# Mutating a nanobody against a SiaC family protein

The target is a SiaC family regulatory phosphoprotein domain-containing protein from Gammaproteobacteria, and the sequence used here may be a single domain of it.

Target sequence: MKFEKTQRTPLVELSPESCLIKGECYPENIAEWSGPVLESLKQTMVEADSEFKVDIELYYFNSSSAKFLFDFFEFLEGSSEEGKKIRINWRYRAEDDTMQEAGEDFQEDITACEFNLVIVEYPSEEQG

The site is mostly helical. One stretch supplies Ser63, Ala66, Lys67 and Phe70, with the loop residues Tyr60, Phe61 and Asn62 just before it. Another supplies Ala102 and Phe106 among the acidic Glu101, Glu104, Asp105, Glu108 and Asp109.

The binder is a 112-residue nanobody, numbered sequentially along its chain rather than by an antibody scheme.

Starting design: EVQLVESGGGLVQAGGSLRLSCVASGIEIEYRIMAWYRQPPGNERDWVATILFRRPKYADSVKGRFTVSRDNAKNTLYLQMNSLEPEDTATYYCWDRETDIWGQGTLVTVSS

The two are predicted to dock like this:
Amino acid sequence: MKFEKTQRTPLVELSPESCLIKGECYPENIAEWSGPVLESLKQTMVEADSEFKVDIELYYFNSSSAKFLFDFFEFLEGSSEEGKKIRINWRYRAEDDTMQEAGEDFQEDITACEFNLVIVEYPSEEQG
Amino acid sequence: EVQLVESGGGLVQAGGSLRLSCVASGIEIEYRIMAWYRQPPGNERDWVATILFRRPKYADSVKGRFTVSRDNAKNTLYLQMNSLEPEDTATYYCWDRETDIWGQGTLVTVSS
């Protein structure tokens, strides 16, 4: 399942083995965007094997999207407690202090899943 | 309309304590990135503290003395200031990153 990136919402790619969330997240109505995303995740998790990888690389998200992220992680923790081995990679650019601090805050809260803070580097990062 | 209203400033002796409040309306402060800044008399506005979701971050000059927190039920951001020094004398401002809205400020004067 794929939710295409928009100006205000990230790319979401789902398979029985993985979830990718990449981009920016500040939709005008978080419930309208996130409802189908969470529903698809739940369906995918029913089909998933014992292992599931989650990669999150956000460059911006607003406060309503933070609530979605907490709900998203709560679901993953529940799935892990039911026997899935879930690994979450919070990916952030080295210069992005805000995303680093957000990842550290989530990592402190999440105990039922492996939660990794992963620095990503892009050559020349389009400085021009 | 979004508004931030600071209160709790006043005159305090060096070594004393004050708690500042920033009451928000038009937004819910839960999960928001918010900050305290201060402007000493005749100087530029300086960063004091930021709260991200659950983790605060502090300027070196206030670490260990100041604590930022929020009460979601009261929609209020707090700055607890302990061990106040004359150099902490400033107008203190509350700021919401998402809206880029500032409060009007509350004056803190620390006398020696």

Each candidate is made from the running best, initially this starting design, and compared with it. All structures and binding effects here are computed, and it would take experiments to confirm them.

## 1. E30R, Y31R and R54Y

Q: Does the E30R, Y31R, R54Y variant enhance binding to the target?

A: No, it sharply reduces predicted binding. In the binder's CDR1, Glu30 only grazes the target's Ser63, while Tyr31 rests against Ala66, Lys67 and Phe70. In CDR2, Arg54 forms a salt bridge with the target's Asp109. The variant has no reliable modelled position, and the blame cannot be divided among its mutations.

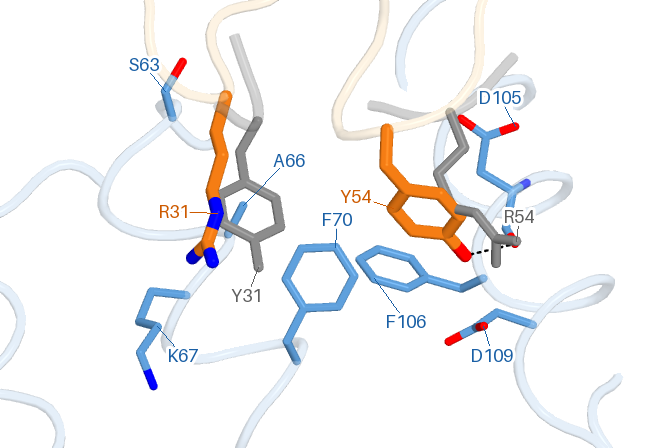
R54Y and Y31R near the target's Lys67, Phe70 and Asp109, with old side chains gray, new ones orange and target residues blue. Throughout, dashed lines are the polar contacts of just the one model drawn; only those that persist from model to model count as bonds in the text.

## 2. F53K

Q: Does F53K strengthen the binder's hold on the target?

A: No, predicted binding gets much weaker. Phe53 in CDR2 nestles against the target's Phe61, Ala66, Ala102 and Asp105, whereas the lysine variant finds no convincing fit. Despite the nearby acid, this spot is largely nonpolar and probably a costly place to bury a charge.

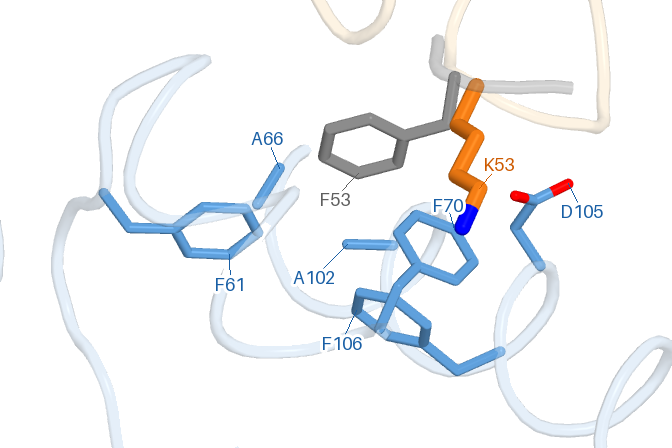
F53K overlaid on the earlier pose, by the target's Phe61, Ala66 and Ala102.

## 3. Y31D

Q: Would Y31D help or hurt the interaction?

A: Hurt, according to the prediction. The binder's Tyr31 covers the target's Ala66, Lys67 and Phe70, and with aspartate the placement becomes uncertain. A short acid might pair with Lys67, but it likely cannot replace the ring's broad surface.

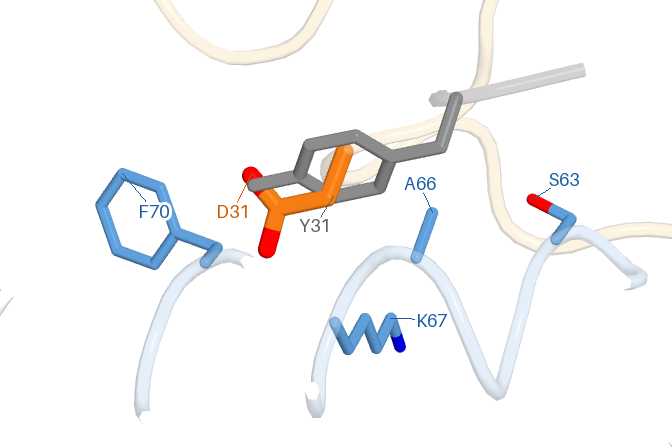
Y31D beside the target's Ala66, Lys67 and Phe70.

## 4. E98Y

Q: Would the E98Y variant be preferred over the running best?

A: No, the running best is predicted to bind better. Glu98 in CDR3 touches the target's Asn62 and hydrogen bonds to both the backbone and side chain of Ser63. The variant does not dock reliably, perhaps because tyrosine cannot mimic a carboxylate accepting both bonds.

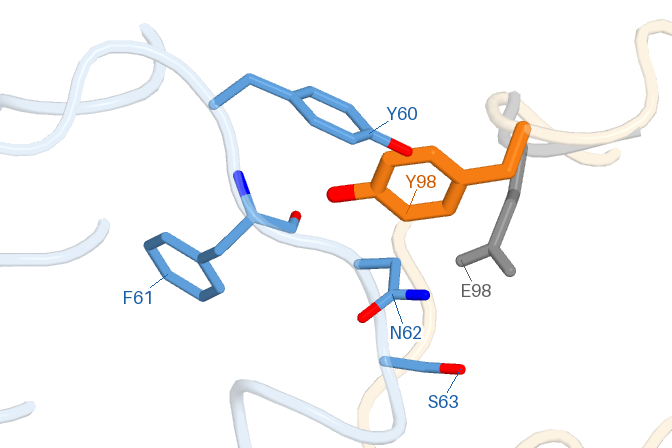
E98Y overlaid on the earlier pose, by the target's Asn62 and Ser63.

## 5. R54P

Q: How would binding shift if the binder took on R54P?

A: It would likely weaken a great deal. The binder gives up Arg54's salt bridge to the target's Asp109, and no clear binding mode emerges. Proline also restricts the backbone and has no amide hydrogen to donate, so the trouble may lie in the CDR2 loop itself.

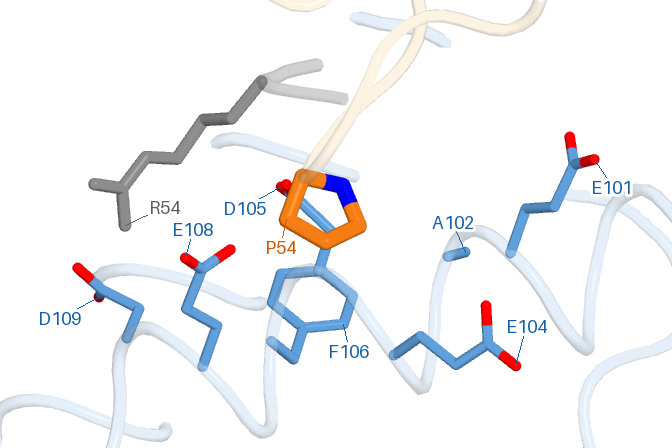
R54P overlaid on the earlier pose, by the target's Asp105 and Asp109.

## 6. F53Y

Q: Is F53Y a neutral change as far as binding goes?

A: No, it is predicted to be beneficial. Tyr53 keeps phenylalanine's contacts with the target's Phe61, Ala66 and Ala102, and also reaches Phe70 and Phe106. Its contact with Asp105 changes from packing to a hydrogen bond from the binder's backbone. The ring seems better seated, and this candidate becomes the running best.

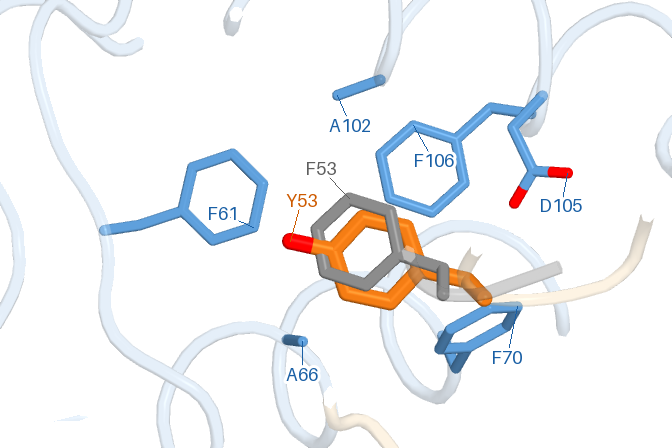
F53Y among the target's Phe61, Phe70, Asp105 and Phe106.

## 7. E98Y

Q: Does E98Y enhance binding now that Tyr53 is in place?

A: No, it greatly reduces predicted binding. The binder's Glu98 still touches the target's Asn62 and hydrogen bonds to Ser63, and tyrosine again leaves the complex ill-defined. The gain in CDR2 apparently cannot cover for this polar anchor.

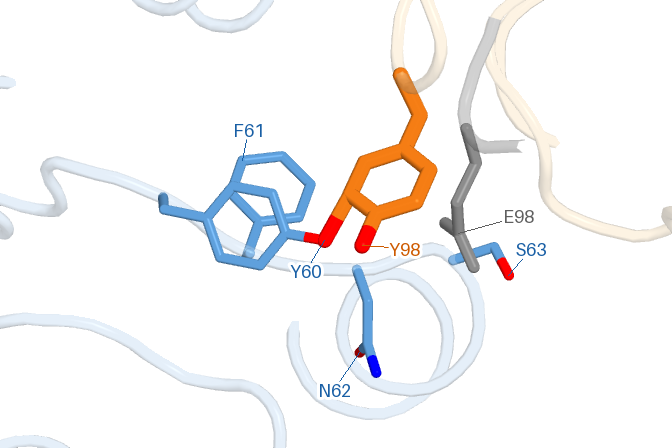
E98Y beside the target's Asn62 and Ser63.

## 8. Y31R, L52W and R55N

Q: Do Y31R, L52W and R55N together strengthen the binder's hold?

A: No, modelled binding gets far weaker. Tyr31 lies against the target's Lys67 and Phe70, Leu52 against Glu101 and Asp105, and Arg55 forms salt bridges with Glu104 and Asp105. The variant has no dependable fit. A charge near Lys67, crowding by tryptophan or the loss of those bridges could each contribute.

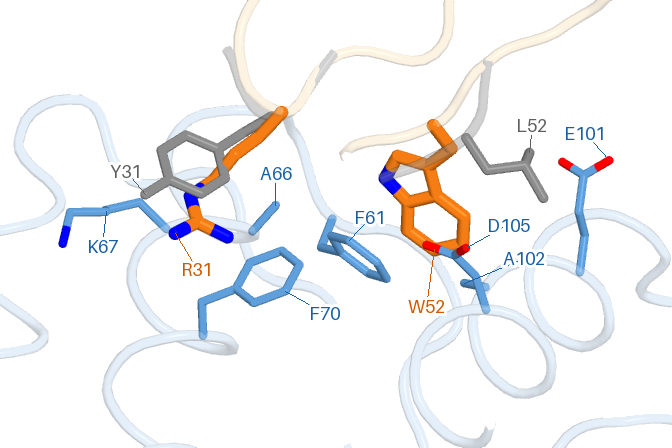
Y31R and L52W overlaid on the earlier pose, by the target's Lys67, Phe70, Glu101 and Asp105.

## 9. Y31D

Q: Would Y31D help or hurt in the design carrying Tyr53?

A: Hurt, and the predicted loss is large. Without Tyr31 against the target's Lys67 and Phe70, the binder's position is again unresolved. Tyr53 also touches Phe70, but that does not seem to make the CDR1 ring dispensable.

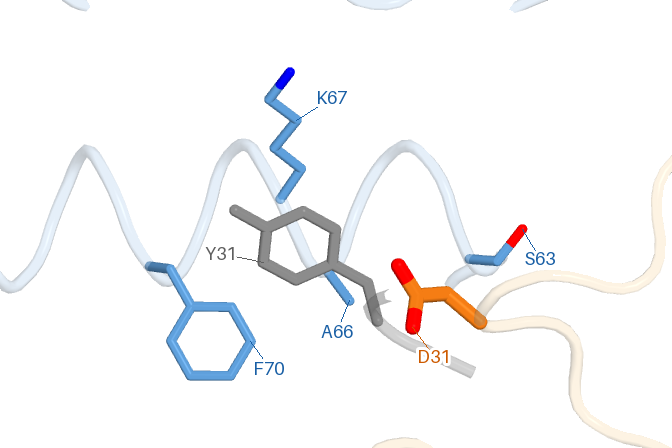
Y31D next to the target's Lys67 and Phe70.

## 10. R55Y

Q: Would the R55Y variant be preferred over the running best?

A: No, the running best is predicted to bind far better. Besides its salt bridges, the binder's Arg55 packs against the target's Asp105 and Glu108 and offers Asp105 a backbone hydrogen bond. Tyrosine yields no trustworthy arrangement, suggesting that a rigid ring fits poorly among these acids.

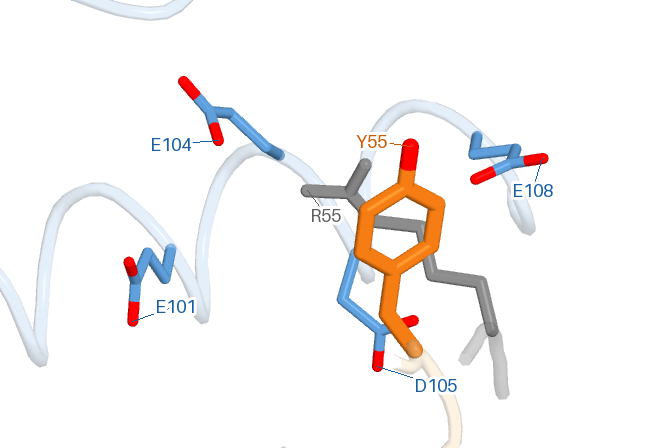
R55Y near the target's Glu104, Asp105 and Glu108.

## 11. Y53G, R55K and E98I

Q: How would binding shift with Y53G, R55K and E98I?

A: It would likely weaken severely. Glycine removes the binder's ring from the target's nonpolar patch, isoleucine's side chain cannot hydrogen bond to Ser63, and lysine keeps Arg55's charge with a different reach. The complex is not modelled reliably, and no single cause can be isolated.

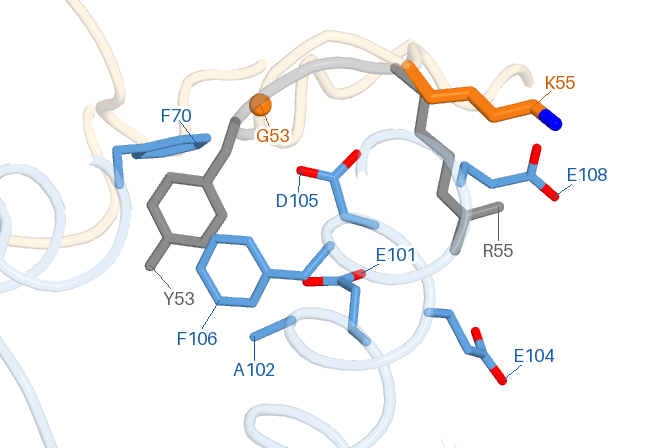
Y53G and R55K overlaid on the earlier pose, by the target's Phe70, Asp105 and Phe106.

## 12. E98F

Q: Is E98F neutral for binding?

A: No, it is predicted to be strongly detrimental. Phenylalanine has no polar group to take over the hydrogen bonds from the binder's Glu98 to the target's Ser63, and no clear docking results. As with tyrosine, a ring seems a poor substitute for the carboxylate.

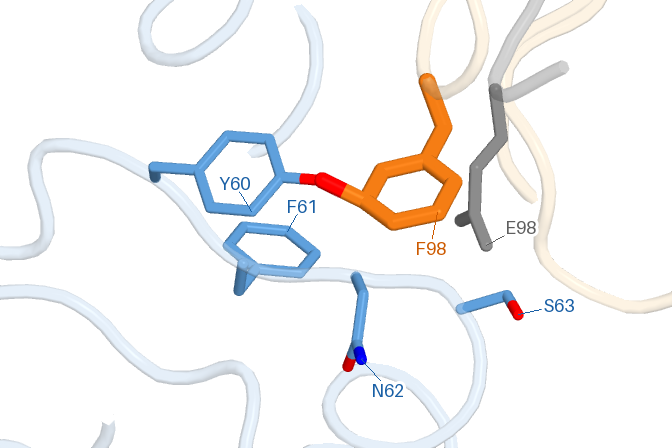
E98F beside the target's Asn62 and Ser63.

## 13. Y31V, R54V and K57Y

Q: Does the Y31V, R54V, K57Y variant enhance binding?

A: No, predicted binding falls steeply. The binder loses Tyr31's ring against the target's Lys67 and Phe70, along with the salt bridges from Arg54 to Asp109 and Lys57 to Glu101. Its placement becomes uncertain, and which loss matters most remains open.

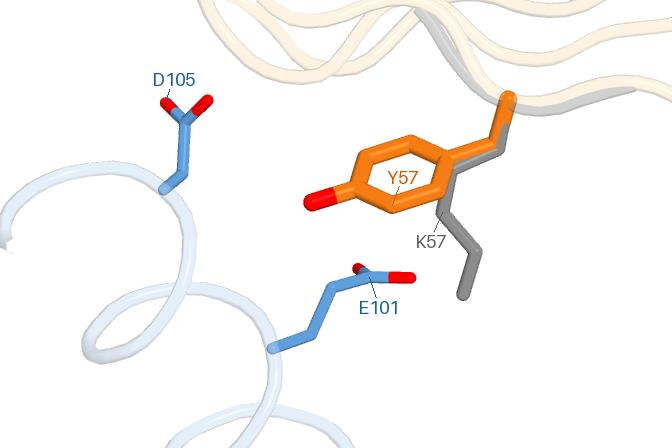
K57Y overlaid on the earlier pose, by the target's Glu101 and Asp105.

## 14. R54A, R55Q and P56T

Q: Do R54A, R55Q and P56T together strengthen the binder's hold?

A: Yes, they strengthen predicted binding. The salt bridges from both arginines and from Lys57 disappear, as does position 54's contact with the target's Phe70. Yet Ala54 still touches Asp109, Gln55 still lies along Asp105 and Glu108, and both keep their backbone hydrogen bonds to Asp105. Neither proline nor threonine at 56 makes lasting contact with the target.

These contacts do not explain the gain, and no one mutation can be credited, but the salt bridges appear expendable. All three mutations enter the running best.

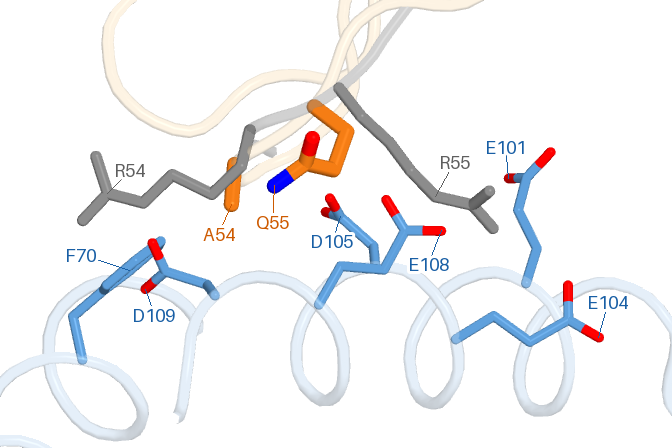
R55Q and R54A beside the target's Glu104, Asp105, Glu108 and Asp109.

## 15. Y53F

Q: Would Y53F help or hurt the interaction?

A: Hurt, in the model. Phe53 keeps the backbone hydrogen bond and most of tyrosine's neighbors, trading contact with the target's Ala102 for packing against Asp105. Elsewhere, the binder's Gln55 gains a hydrogen bond to the backbone of Glu104, and Lys57 regains its salt bridge with Glu101. Tyrosine is thus favored in both backgrounds, though the contacts do not reveal why its hydroxyl matters.

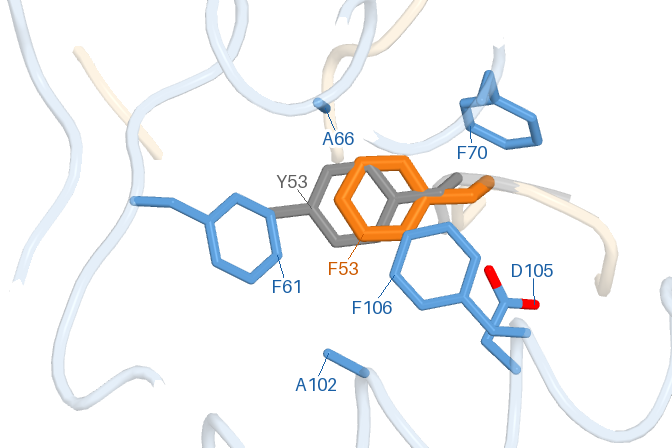
Y53F among the target's Phe61, Phe70, Ala102 and Phe106.

## 16. Y53N

Q: Would the Y53N variant be preferred over the running best?

A: No, the running best is expected to bind much better. Tyr53 spans the target's Phe61, Ala66, Phe70, Ala102 and Phe106, while the asparagine variant finds no settled position. A small polar side chain probably leaves this patch unfilled.

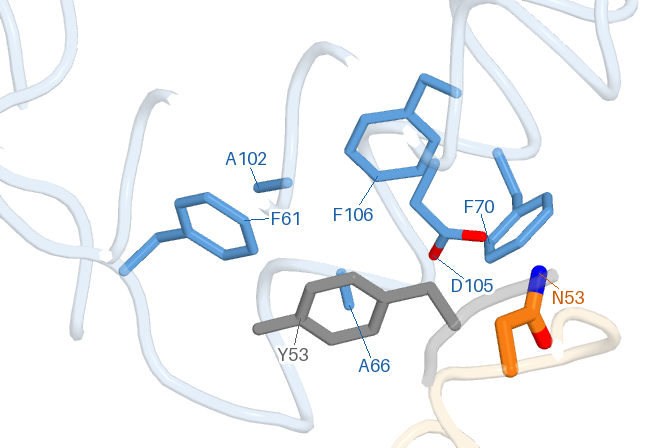
Y53N overlaid on the earlier pose, by the target's Phe61, Phe70 and Phe106.

## 17. L52Y

Q: How would binding shift if the binder took on L52Y?

A: It would likely weaken substantially. Tyr52 in CDR2 touches the target's Glu101 and Asp105 just as leucine does, so the contacts leave the drop unexplained. The larger ring may strain the loop or crowd those acids.

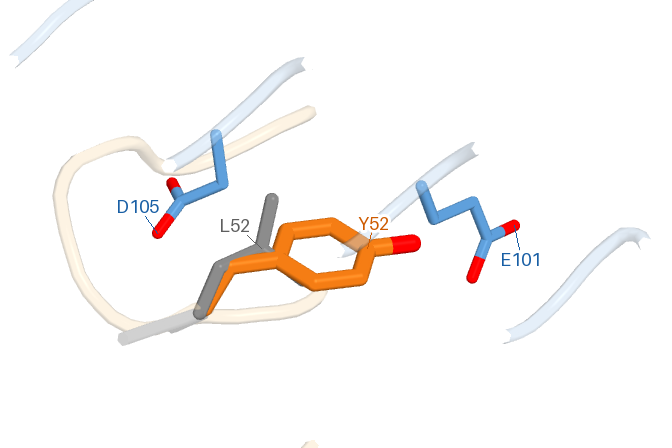
L52Y beside the target's Glu101 and Asp105.

## 18. A54T

Q: Is A54T a neutral change for binding?

A: No, it is predicted to be beneficial. Thr54 retains alanine's contact with the target's Asp109 and its backbone hydrogen bond to Asp105. It adds packing against Phe70 and Phe106, plus hydrogen bonds to the backbone and side chain of Asp105, which the binder's Tyr53 now also leans on. A methyl and a hydroxyl plausibly suit this border between aromatic and acidic surface, and the mutation is kept.

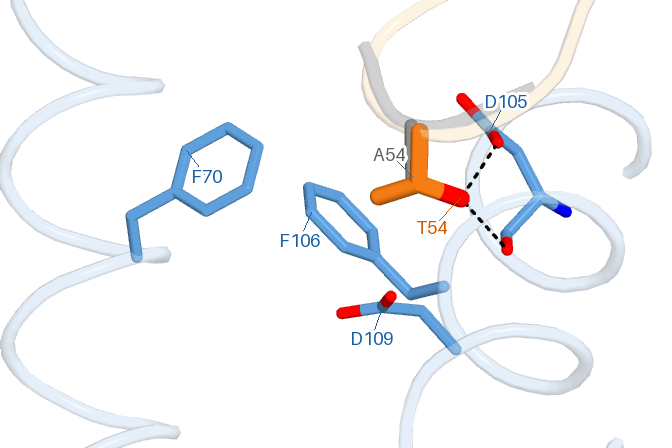
A54T among the target's Phe70, Asp105, Phe106 and Asp109.

## What this target wants from a binder

Candidate 18 is the best overall, carrying F53Y, R54T, R55Q and P56T, all in CDR2. Its modelled interface is well defined, and it is predicted to bind far better than the starting design.

Final design: EVQLVESGGGLVQAGGSLRLSCVASGIEIEYRIMAWYRQPPGNERDWVATILYTQTKYADSVKGRFTVSRDNAKNTLYLQMNSLEPEDTATYYCWDRETDIWGQGTLVTVSS

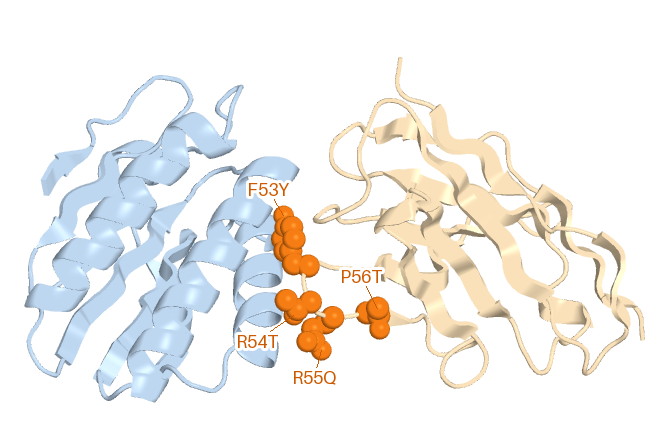
The whole final complex, with the target pale blue, the binder pale orange and side chains that differ from the start as orange spheres.

The predictions favor an aromatic ring at binder position 53, tyrosine over phenylalanine, filling the patch formed by the target's Phe61, Ala66, Phe70, Ala102 and Phe106. Threonine suits position 54, where it can both pack and hydrogen bond. The backbone of binder residues 53 to 55 converges on the target's Asp105, with the flexible, polar Gln55 alongside.

Around this core, they favor keeping the binder's Tyr31 against Ala66, Lys67 and Phe70, its Leu52 beside Glu101 and Asp105, and its Glu98 hydrogen bonded to the backbone of Ser63. The binder's Arg32 also touches Ser63 and its Arg97 pairs with Glu101, though neither is tested by mutation.

The predictions argue against aspartate at 31, lysine or asparagine at 53, proline at 54, tyrosine at 52 or 55, and aromatic rings at 98. Although the site is acidic, they favor close packing and hydrogen bonds in CDR2 over matching every acid with a positive charge.